Biochemist: What is the target, and where does the binder sit?

Structural biologist: It's a TetR family transcriptional regulator from Streptomyces. An antibody Fv sits on a mostly helical surface mixing hydrophobic and charged side chains. All structures and binding changes here are computed, not measured.

Biochemist: The target sequence is MSPQTGFRETQRRRTRRALLDAALSEMTERSLGSLGLREVTRAAGVAPTAFYRHFRGMDELGTVLVEEALASLDDTVRDVLATTGDAGRRGDAVVQLVAELVRSRPAHVRFLVRERHGGVPAVREAIAGQLDRLAEETAVALGADPVSAGWDAADVTMLSRLLVDHMFMTASAFLAASLRGEDWSAATRTARAQLRLIHLGRAHWPG

The starting Fv is VH: QVQLVQSGAEVKKPGASVKVSCKASGYTYTSDDINWVRQAPGQGLEWMGLIYPDNGSTNYAQKLQGRVTMTTDTSTSTAYMELRSLRSDDTAVYYCARRNPLGFFKYWGQGTLVTVSS VL: DIQMTQSPSSLSASVGDRVTITCKASQNIDERLGWYQQKPGKAPKRLIYSAEFLLSGVPSRFSGSGSGTEFTLTISNLQPEDFATYYCQQYLKPPFTFGQGTKLEIK

The predicted pose of the binder on its target:
Amino acid sequence: MSPQTGFRETQRRRTRRALLDAALSEMTERSLGSLGLREVTRAAGVAPTAFYRHFRGMDELGTVLVEEALASLDDTVRDVLATTGDAGRRGDAVVQLVAELVRSRPAHVRFLVRERHGGVPAVREAIAGQLDRLAEETAVALGADPVSAGWDAADVTMLSRLLVDHMFMTASAFLAASLRGEDWSAATRTARAQLRLIHLGRAHWPG
Amino acid sequence: QVQLVQSGAEVKKPGASVKVSCKASGYTYTSDDINWVRQAPGQGLEWMGLIYPDNGSTNYAQKLQGRVTMTTDTSTSTAYMELRSLRSDDTAVYYCARRNPLGFFKYWGQGTLVTVSS
Amino acid sequence: DIQMTQSPSSLSASVGDRVTITCKASQNIDERLGWYQQKPGKAPKRLIYSAEFLLSGVPSRFSGSGSGTEFTLTISNLQPEDFATYYCQQYLKPPFTFGQGTKLEIK
């Protein structure tokens, strides 16, 4: 590849990154549905026409942000699910993962929490699809656990989706506590207790 | 599979500068901070500094402030560490490392030996 | 800056032994402590995050505990592959400082 071609590719990636970062920054207090293309391009320091080289519209930009927010989690989720010890320790590790995600990626987590049930259908569907993928990974790990030996596939799927929903609920609780100026100790205790309750039920399922 | 591949070994004279590169492969988004850690022969690990690729913010170890510059090129997924005014006690293996969402240094480069000799 | 102090600096043990390595932080770091294993000529390998949680592929004979300022790494039933240098590291806030290391040698 020639130096000129390499330079153009590098500039394209920088502009695309700038647009994504600007959109996240502009959504600190606003939903994606209320945010216009011109606001994003102004914040990114690029012309409105440059936007269309990268995205067909704000809906597509939003779906790329969903993919970005969730793309690097598969390996980390496997680490947490493979955490050795009893279910109490695994539950604590799940809550710690959520806490670290909110701490390290607050803009992405806030975007996911807000837009999961927001007004932009393409983004809602993208989030749901990615959470389905995460639930499938979780189901594979749960199905390999001796505690779940003999569960039918539908019940493993149900539990996996419950756990993914619990992660989202916990992330939302941490964000809400931060908005109130509170530490996360009460939300953490609640999230851990909920996972313990689920594990106690899991040990006796189905009956 | 995430890999961090660093540039090759370097031999420098006192007073020179060195610039070590660290390229990520198998990883398409790099909002996590990039850290540099060095290890002198027979010694422990010493944190040198970090850079946040999102905004280019840096935080350097106080003893290196003024001699070190860390940069990134997010379009090529490459981080750089430049250490200036080299001294013989800067002889070390230099590692790049990235934190994962859990906060620990999960991904480490293979290390780059920098030898500073008269 | 948060200082991390490991003890002992070196330790001799036999295969099958149980050993304990301690790490003390100069300030409260909650559970934001990691443990790393390093073999000669290799980059450090992560073992434990959040003081107590073992990463995938780490044998269950490794365990971590502690919070606040005092932390321990325990290795039970030592195996030949466990002879290495071990580091603790705080990751609450920069600078992300390491302990000076504990060299575990075969007796």

Numbering runs sequentially along each chain. HC and LC mark the binder's heavy and light chains; unmarked residues are the target's.

The first trial combines HC L102F and LC E52W/L54S. HC Leu102 rests on Thr76 and Leu97, LC Glu52 pairs with Arg89, and LC Leu54 grazes Thr83 and Thr84. Is predicted binding better?

Structural biologist: No, it's worse, with no dependable pose. Losing the salt bridge may matter, but three simultaneous mutations obscure the cause.

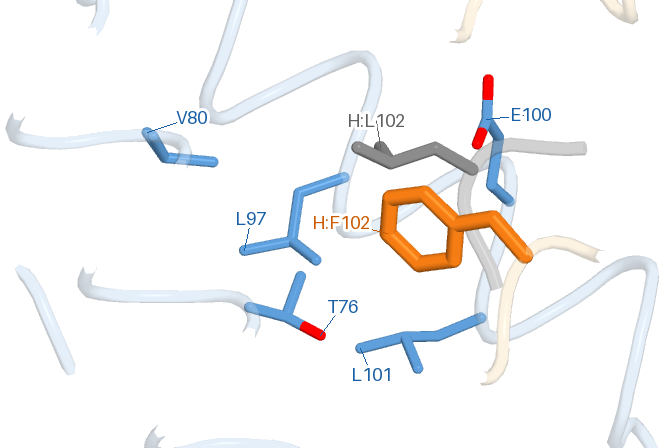
HC L102F near Thr76 and Leu97, with the old side chain gray, the new one orange and target residues blue. In every panel, a dashed line is a polar contact in that particular model; the text counts only contacts that most of the models share.

Biochemist: LC Phe53 lies against Thr83, Arg89, Asp92 and Ala93. Could LC F53R cost some grip?

Structural biologist: Yes, the predicted grip loosens, and placement becomes uncertain. Arginine probably sacrifices the ring's packing while putting positive charge beside Arg89.

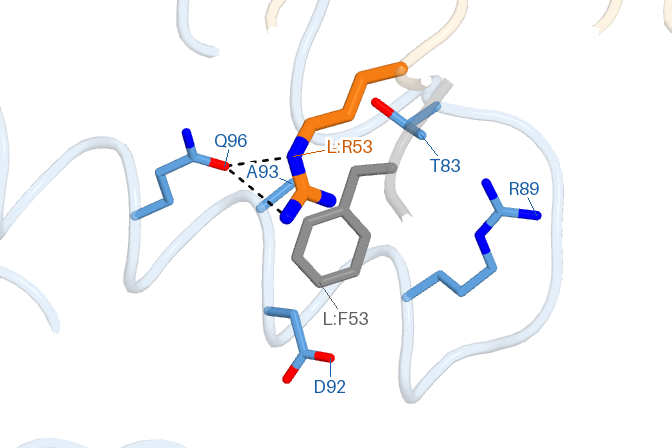
LC F53R with Thr83, Arg89, Asp92 and Ala93.

Biochemist: HC Asn100 only brushes Thr76. Would HC N100H strengthen the grip?

Structural biologist: Yes, it strengthens modelled binding and becomes the running best. The pose shifts, and histidine hydrogen-bonds to Thr76's backbone while contacting Thr76 and Asp79, plausibly seating the loop better.

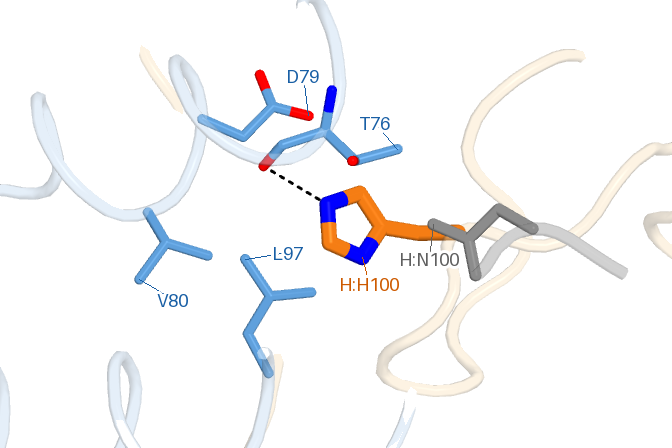
HC N100H with Thr76 and Asp79.

Biochemist: LC Ser50 has no steady target contact. Is binding impaired by LC S50R?

Structural biologist: Yes, severely in the prediction, and no reliable pose emerges. A long cation may fit poorly near Arg89, though that's conjecture.

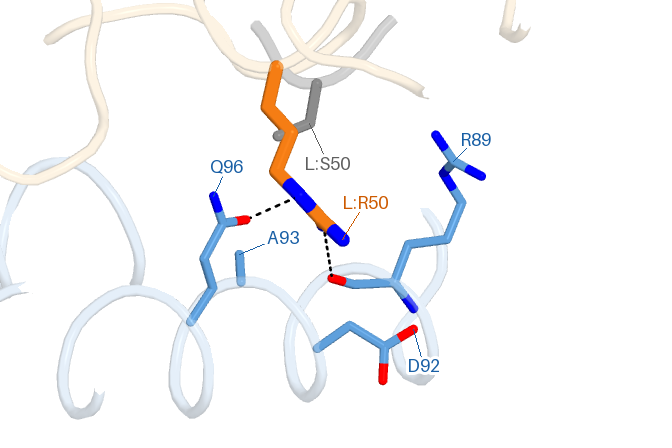
LC S50R with Arg89, Asp92 and Gln96.

Biochemist: HC Pro101 touches Thr76, Leu97 and Leu101. Is binding better after HC P101F?

Structural biologist: Better, yes, as computed, so we keep it. The ring adds Leu73 and Glu100 to those contacts, apparently filling a hydrophobic patch. That seems to outweigh losing the HC Asp32 salt bridge to Arg105 and the HC His100 backbone bond as the pose moves.

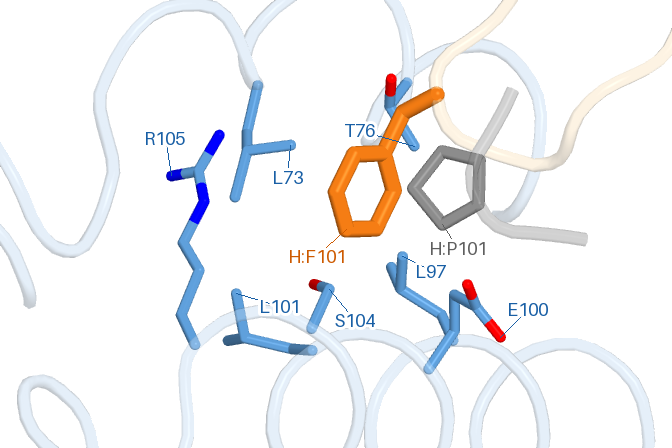
HC P101F with Leu73, Thr76, Leu97 and Leu101.

Biochemist: HC Arg99 makes no lasting target contact. Could HC R99L loosen the grip?

Structural biologist: Yes, the predicted grip loosens sharply. Leucine makes no steady contact either, but the pose shifts, breaking hydrogen bonds from HC His100 to Asp79 and LC Tyr49 to Thr83. The arginine may support the loop's shape.

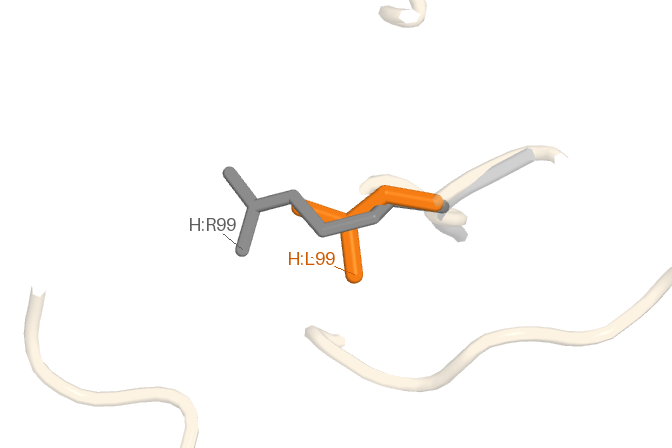
HC R99L, with the old binder overlaid on the new pose and no target residue close enough to draw.

Biochemist: Take HC F101K with LC E31L/S56N. HC Phe101 covers that patch, LC Glu31 hydrogen-bonds to Gln96, and LC Ser56 skims Ala82 and Thr84. Would these strengthen binding?

Structural biologist: No, they greatly weaken the modelled grip. Lysine retains only Thr76 and approaches the like-charged Arg105. LC Leu31 loses the hydrogen bond, while LC Asn56 meets Ala82. I suspect the uncovered patch, but it isn't tested alone.

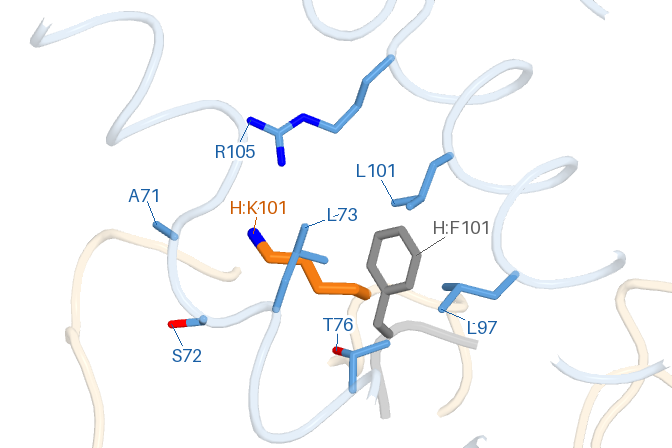
HC F101K with Thr76, Leu97, Leu101 and Arg105.

Biochemist: HC Leu102 now contacts Leu97 and Glu100. LC Arg32 pairs with Glu100, close to Arg103, and LC Leu54 lies on Thr84, their backbones hydrogen-bonded. Is binding impaired by HC L102E with LC R32L/L54R?

Structural biologist: Yes, heavily by prediction, leaving no trustworthy pose. Placing an acid near Glu100 while removing its positive partner could explain it, though any of the three may contribute.

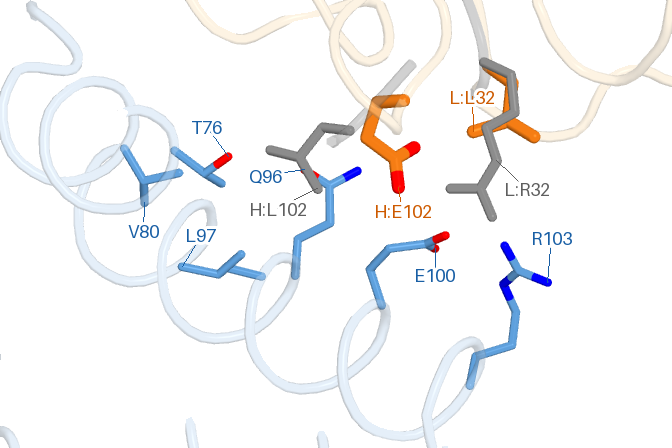
HC L102E and LC R32L, overlaid on the earlier pose, with Leu97, Glu100 and Arg103.

Biochemist: What about HC F101L/Y107R with LC E52T? HC Phe101 spans the leucines, HC Tyr107 grazes Asp75, and LC Glu52 pairs with Arg89, near Asp92. Is binding better?

Structural biologist: No, it's predicted to be worse. HC Leu101 reaches only Thr76 and Leu101, HC Arg107 finds no stable partner, and LC Thr52 scarcely meets Arg89. New salt bridges elsewhere apparently can't offset the combined losses.

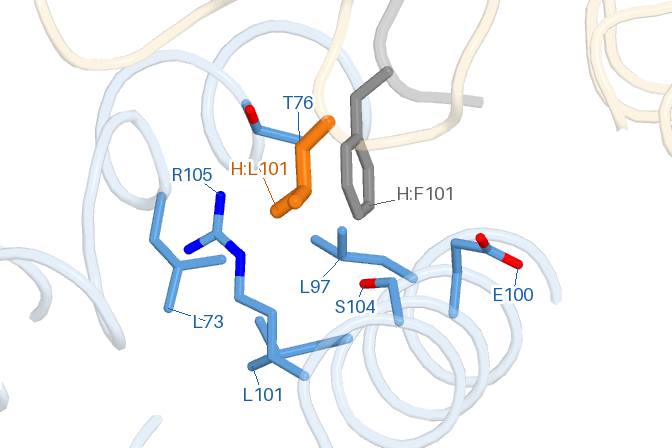
HC F101L with Leu73, Thr76, Leu97 and Leu101.

Biochemist: LC Tyr49, in the framework, hydrogen-bonds to Thr83. Could LC Y49K cost some grip?

Structural biologist: Yes, a great deal in the model, and the pose is uncertain. Flexible, charged lysine probably can't replace a rigid ring presenting a hydroxyl.

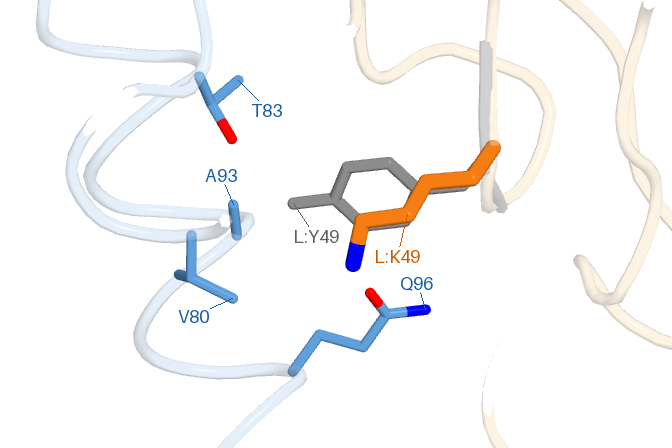
LC Y49K, overlaid on the earlier pose, with Val80 and Thr83.

Biochemist: HC Ser31 brushes Ser72, HC His100 touches Thr76 and hydrogen-bonds to Asp79, and HC Leu102 contacts Leu97 and Glu100. Would HC S31N/H100T/L102F strengthen the grip?

Structural biologist: Yes, predicted binding strengthens, and all three carry forward. HC Phe102 spreads across Thr76, Val80, Gln96, Leu97 and Glu100, while HC Asn31 and HC Thr100 make only glancing contacts. The broader packing may be responsible, but HC L102F also appeared in the first trial, so its companions or the surrounding design evidently matter.

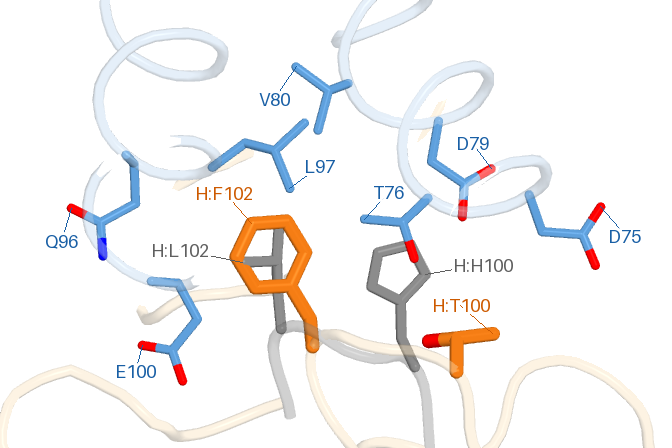
HC L102F/H100T with Thr76, Val80, Gln96 and Leu97.

Biochemist: HC Arg98 forms a salt bridge with Asp75. Is binding impaired by HC R98S?

Structural biologist: Yes, the computed loss is large. Serine has no steady contact, and LC contacts with Val80 and Ala82 vanish too, suggesting that this charge pair anchors the wider interface.

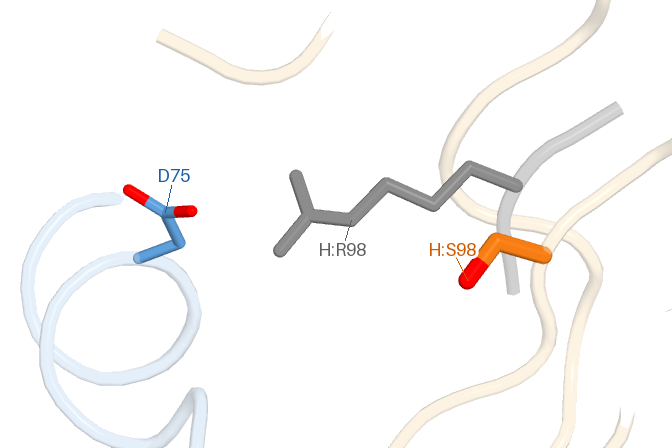
HC R98S with Asp75.

Biochemist: LC Tyr91 has no consistent target contact. Is binding better after LC Y91W?

Structural biologist: Better, yes, by prediction, making it the running best. Tryptophan just reaches Glu100, and LC Val58 gains a backbone hydrogen bond to Thr84. Other packing is lost, so the contacts only partly explain this.

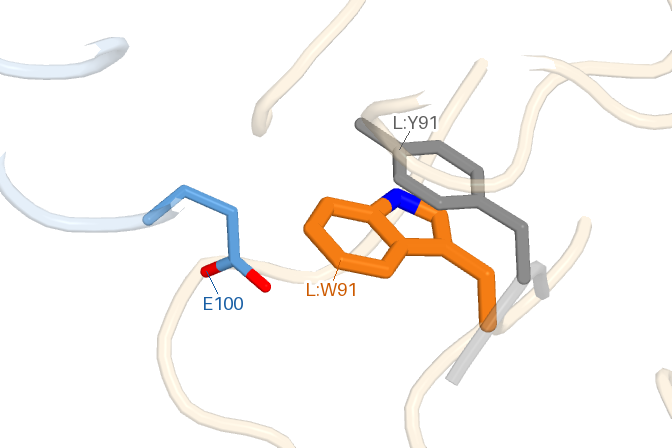
LC Y91W with Glu100.

Biochemist: HC Asp32 hydrogen-bonds to Ser72, while HC Phe104 and LC Lys93 lack steady target contacts. Could HC D32Y/F104L with LC K93N cost some grip?

Structural biologist: No, the modelled grip tightens, and we keep all three. Tyrosine rests against Ser72, the other two stay off the target, and HC Phe101 gains a backbone hydrogen bond to Thr76. Removing an acid near Asp75 might help, but the credit can't be divided.

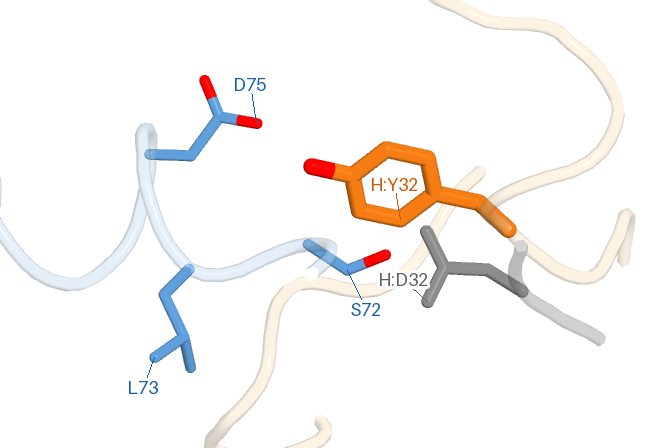
HC D32Y with Ser72, Leu73 and Asp75.

Biochemist: LC Ser50 now grazes Gln96. Would LC S50Y strengthen the grip?

Structural biologist: No, predicted binding stays roughly where it was, so serine remains. Tyrosine lies against Gln96 and Glu100 and hydrogen-bonds to Glu100 and Arg103, but LC Glu31 loses Gln96. It looks like an even trade, and shows that bulk alone can be tolerated here.

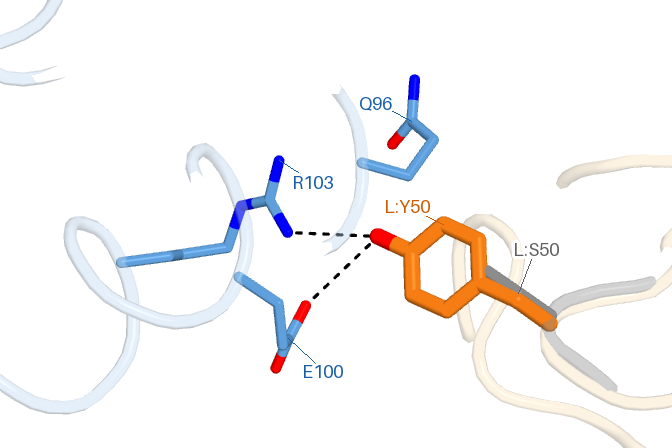
LC S50Y with Gln96, Glu100 and Arg103.

Biochemist: HC Asn31 has a backbone hydrogen bond with Ser72. Is binding impaired by HC N31D?

Structural biologist: No, it's preserved in the model, and the running best stands. The bond persists, probably because it doesn't depend on this side chain's charge.

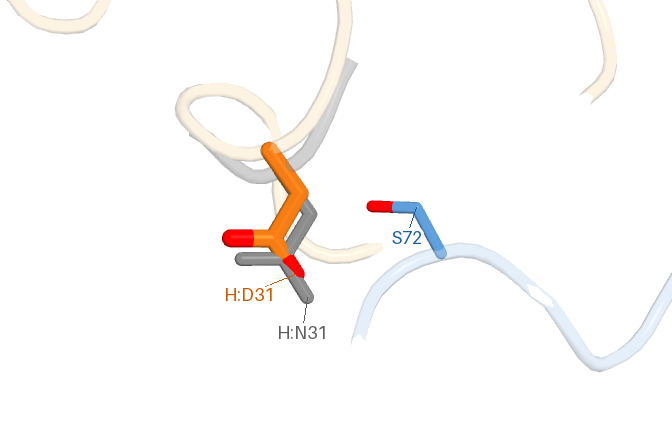
HC N31D with Ser72.

Biochemist: Which design is best overall?

Structural biologist: The one carrying HC S31N/D32Y/N100T/P101F/L102F/F104L and LC Y91W/K93N. It is predicted to bind far better than the start, with a confidently modelled interface.

Its sequence is VH: QVQLVQSGAEVKKPGASVKVSCKASGYTYTNYDINWVRQAPGQGLEWMGLIYPDNGSTNYAQKLQGRVTMTTDTSTSTAYMELRSLRSDDTAVYYCARRTFFGLFKYWGQGTLVTVSS VL: DIQMTQSPSSLSASVGDRVTITCKASQNIDERLGWYQQKPGKAPKRLIYSAEFLLSGVPSRFSGSGSGTEFTLTISNLQPEDFATYYCQQWLNPPFTFGQGTKLEIK

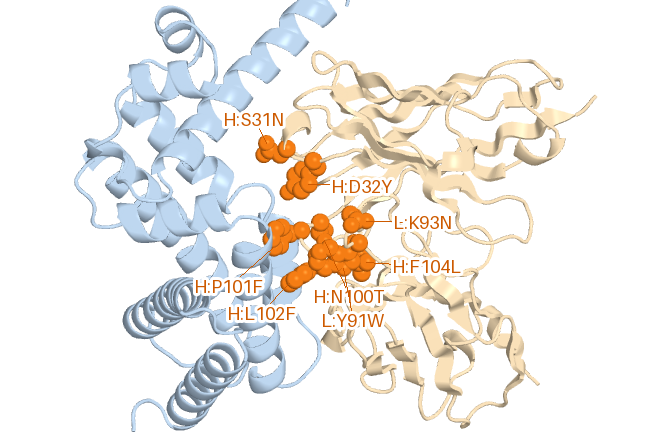
The final complex, with the target pale blue, the binder pale orange and side chains differing from the start as orange spheres.

Biochemist: So what does this target want?

Structural biologist: The predictions favor aromatic rings at HC 101 and 102, covering Leu73, Val80, Leu97 and Leu101, with stronger evidence for HC 101. Around them, they favor complementary charges: HC Arg98 with Asp75, supported by its own trial, and, less directly, HC Lys106 and LC Arg46 with Asp79, LC Arg32 with Glu100, and LC Glu52 with Arg89. They also favor LC Tyr49 and LC Phe53 beside Thr83, and tryptophan at LC 91.

They argue against the positive charges tried at LC 49, 50 and 53, and probably against shrinking or charging the two central rings. They also warn against replacing HC Arg99 with leucine, even though it makes no steady contact with the target.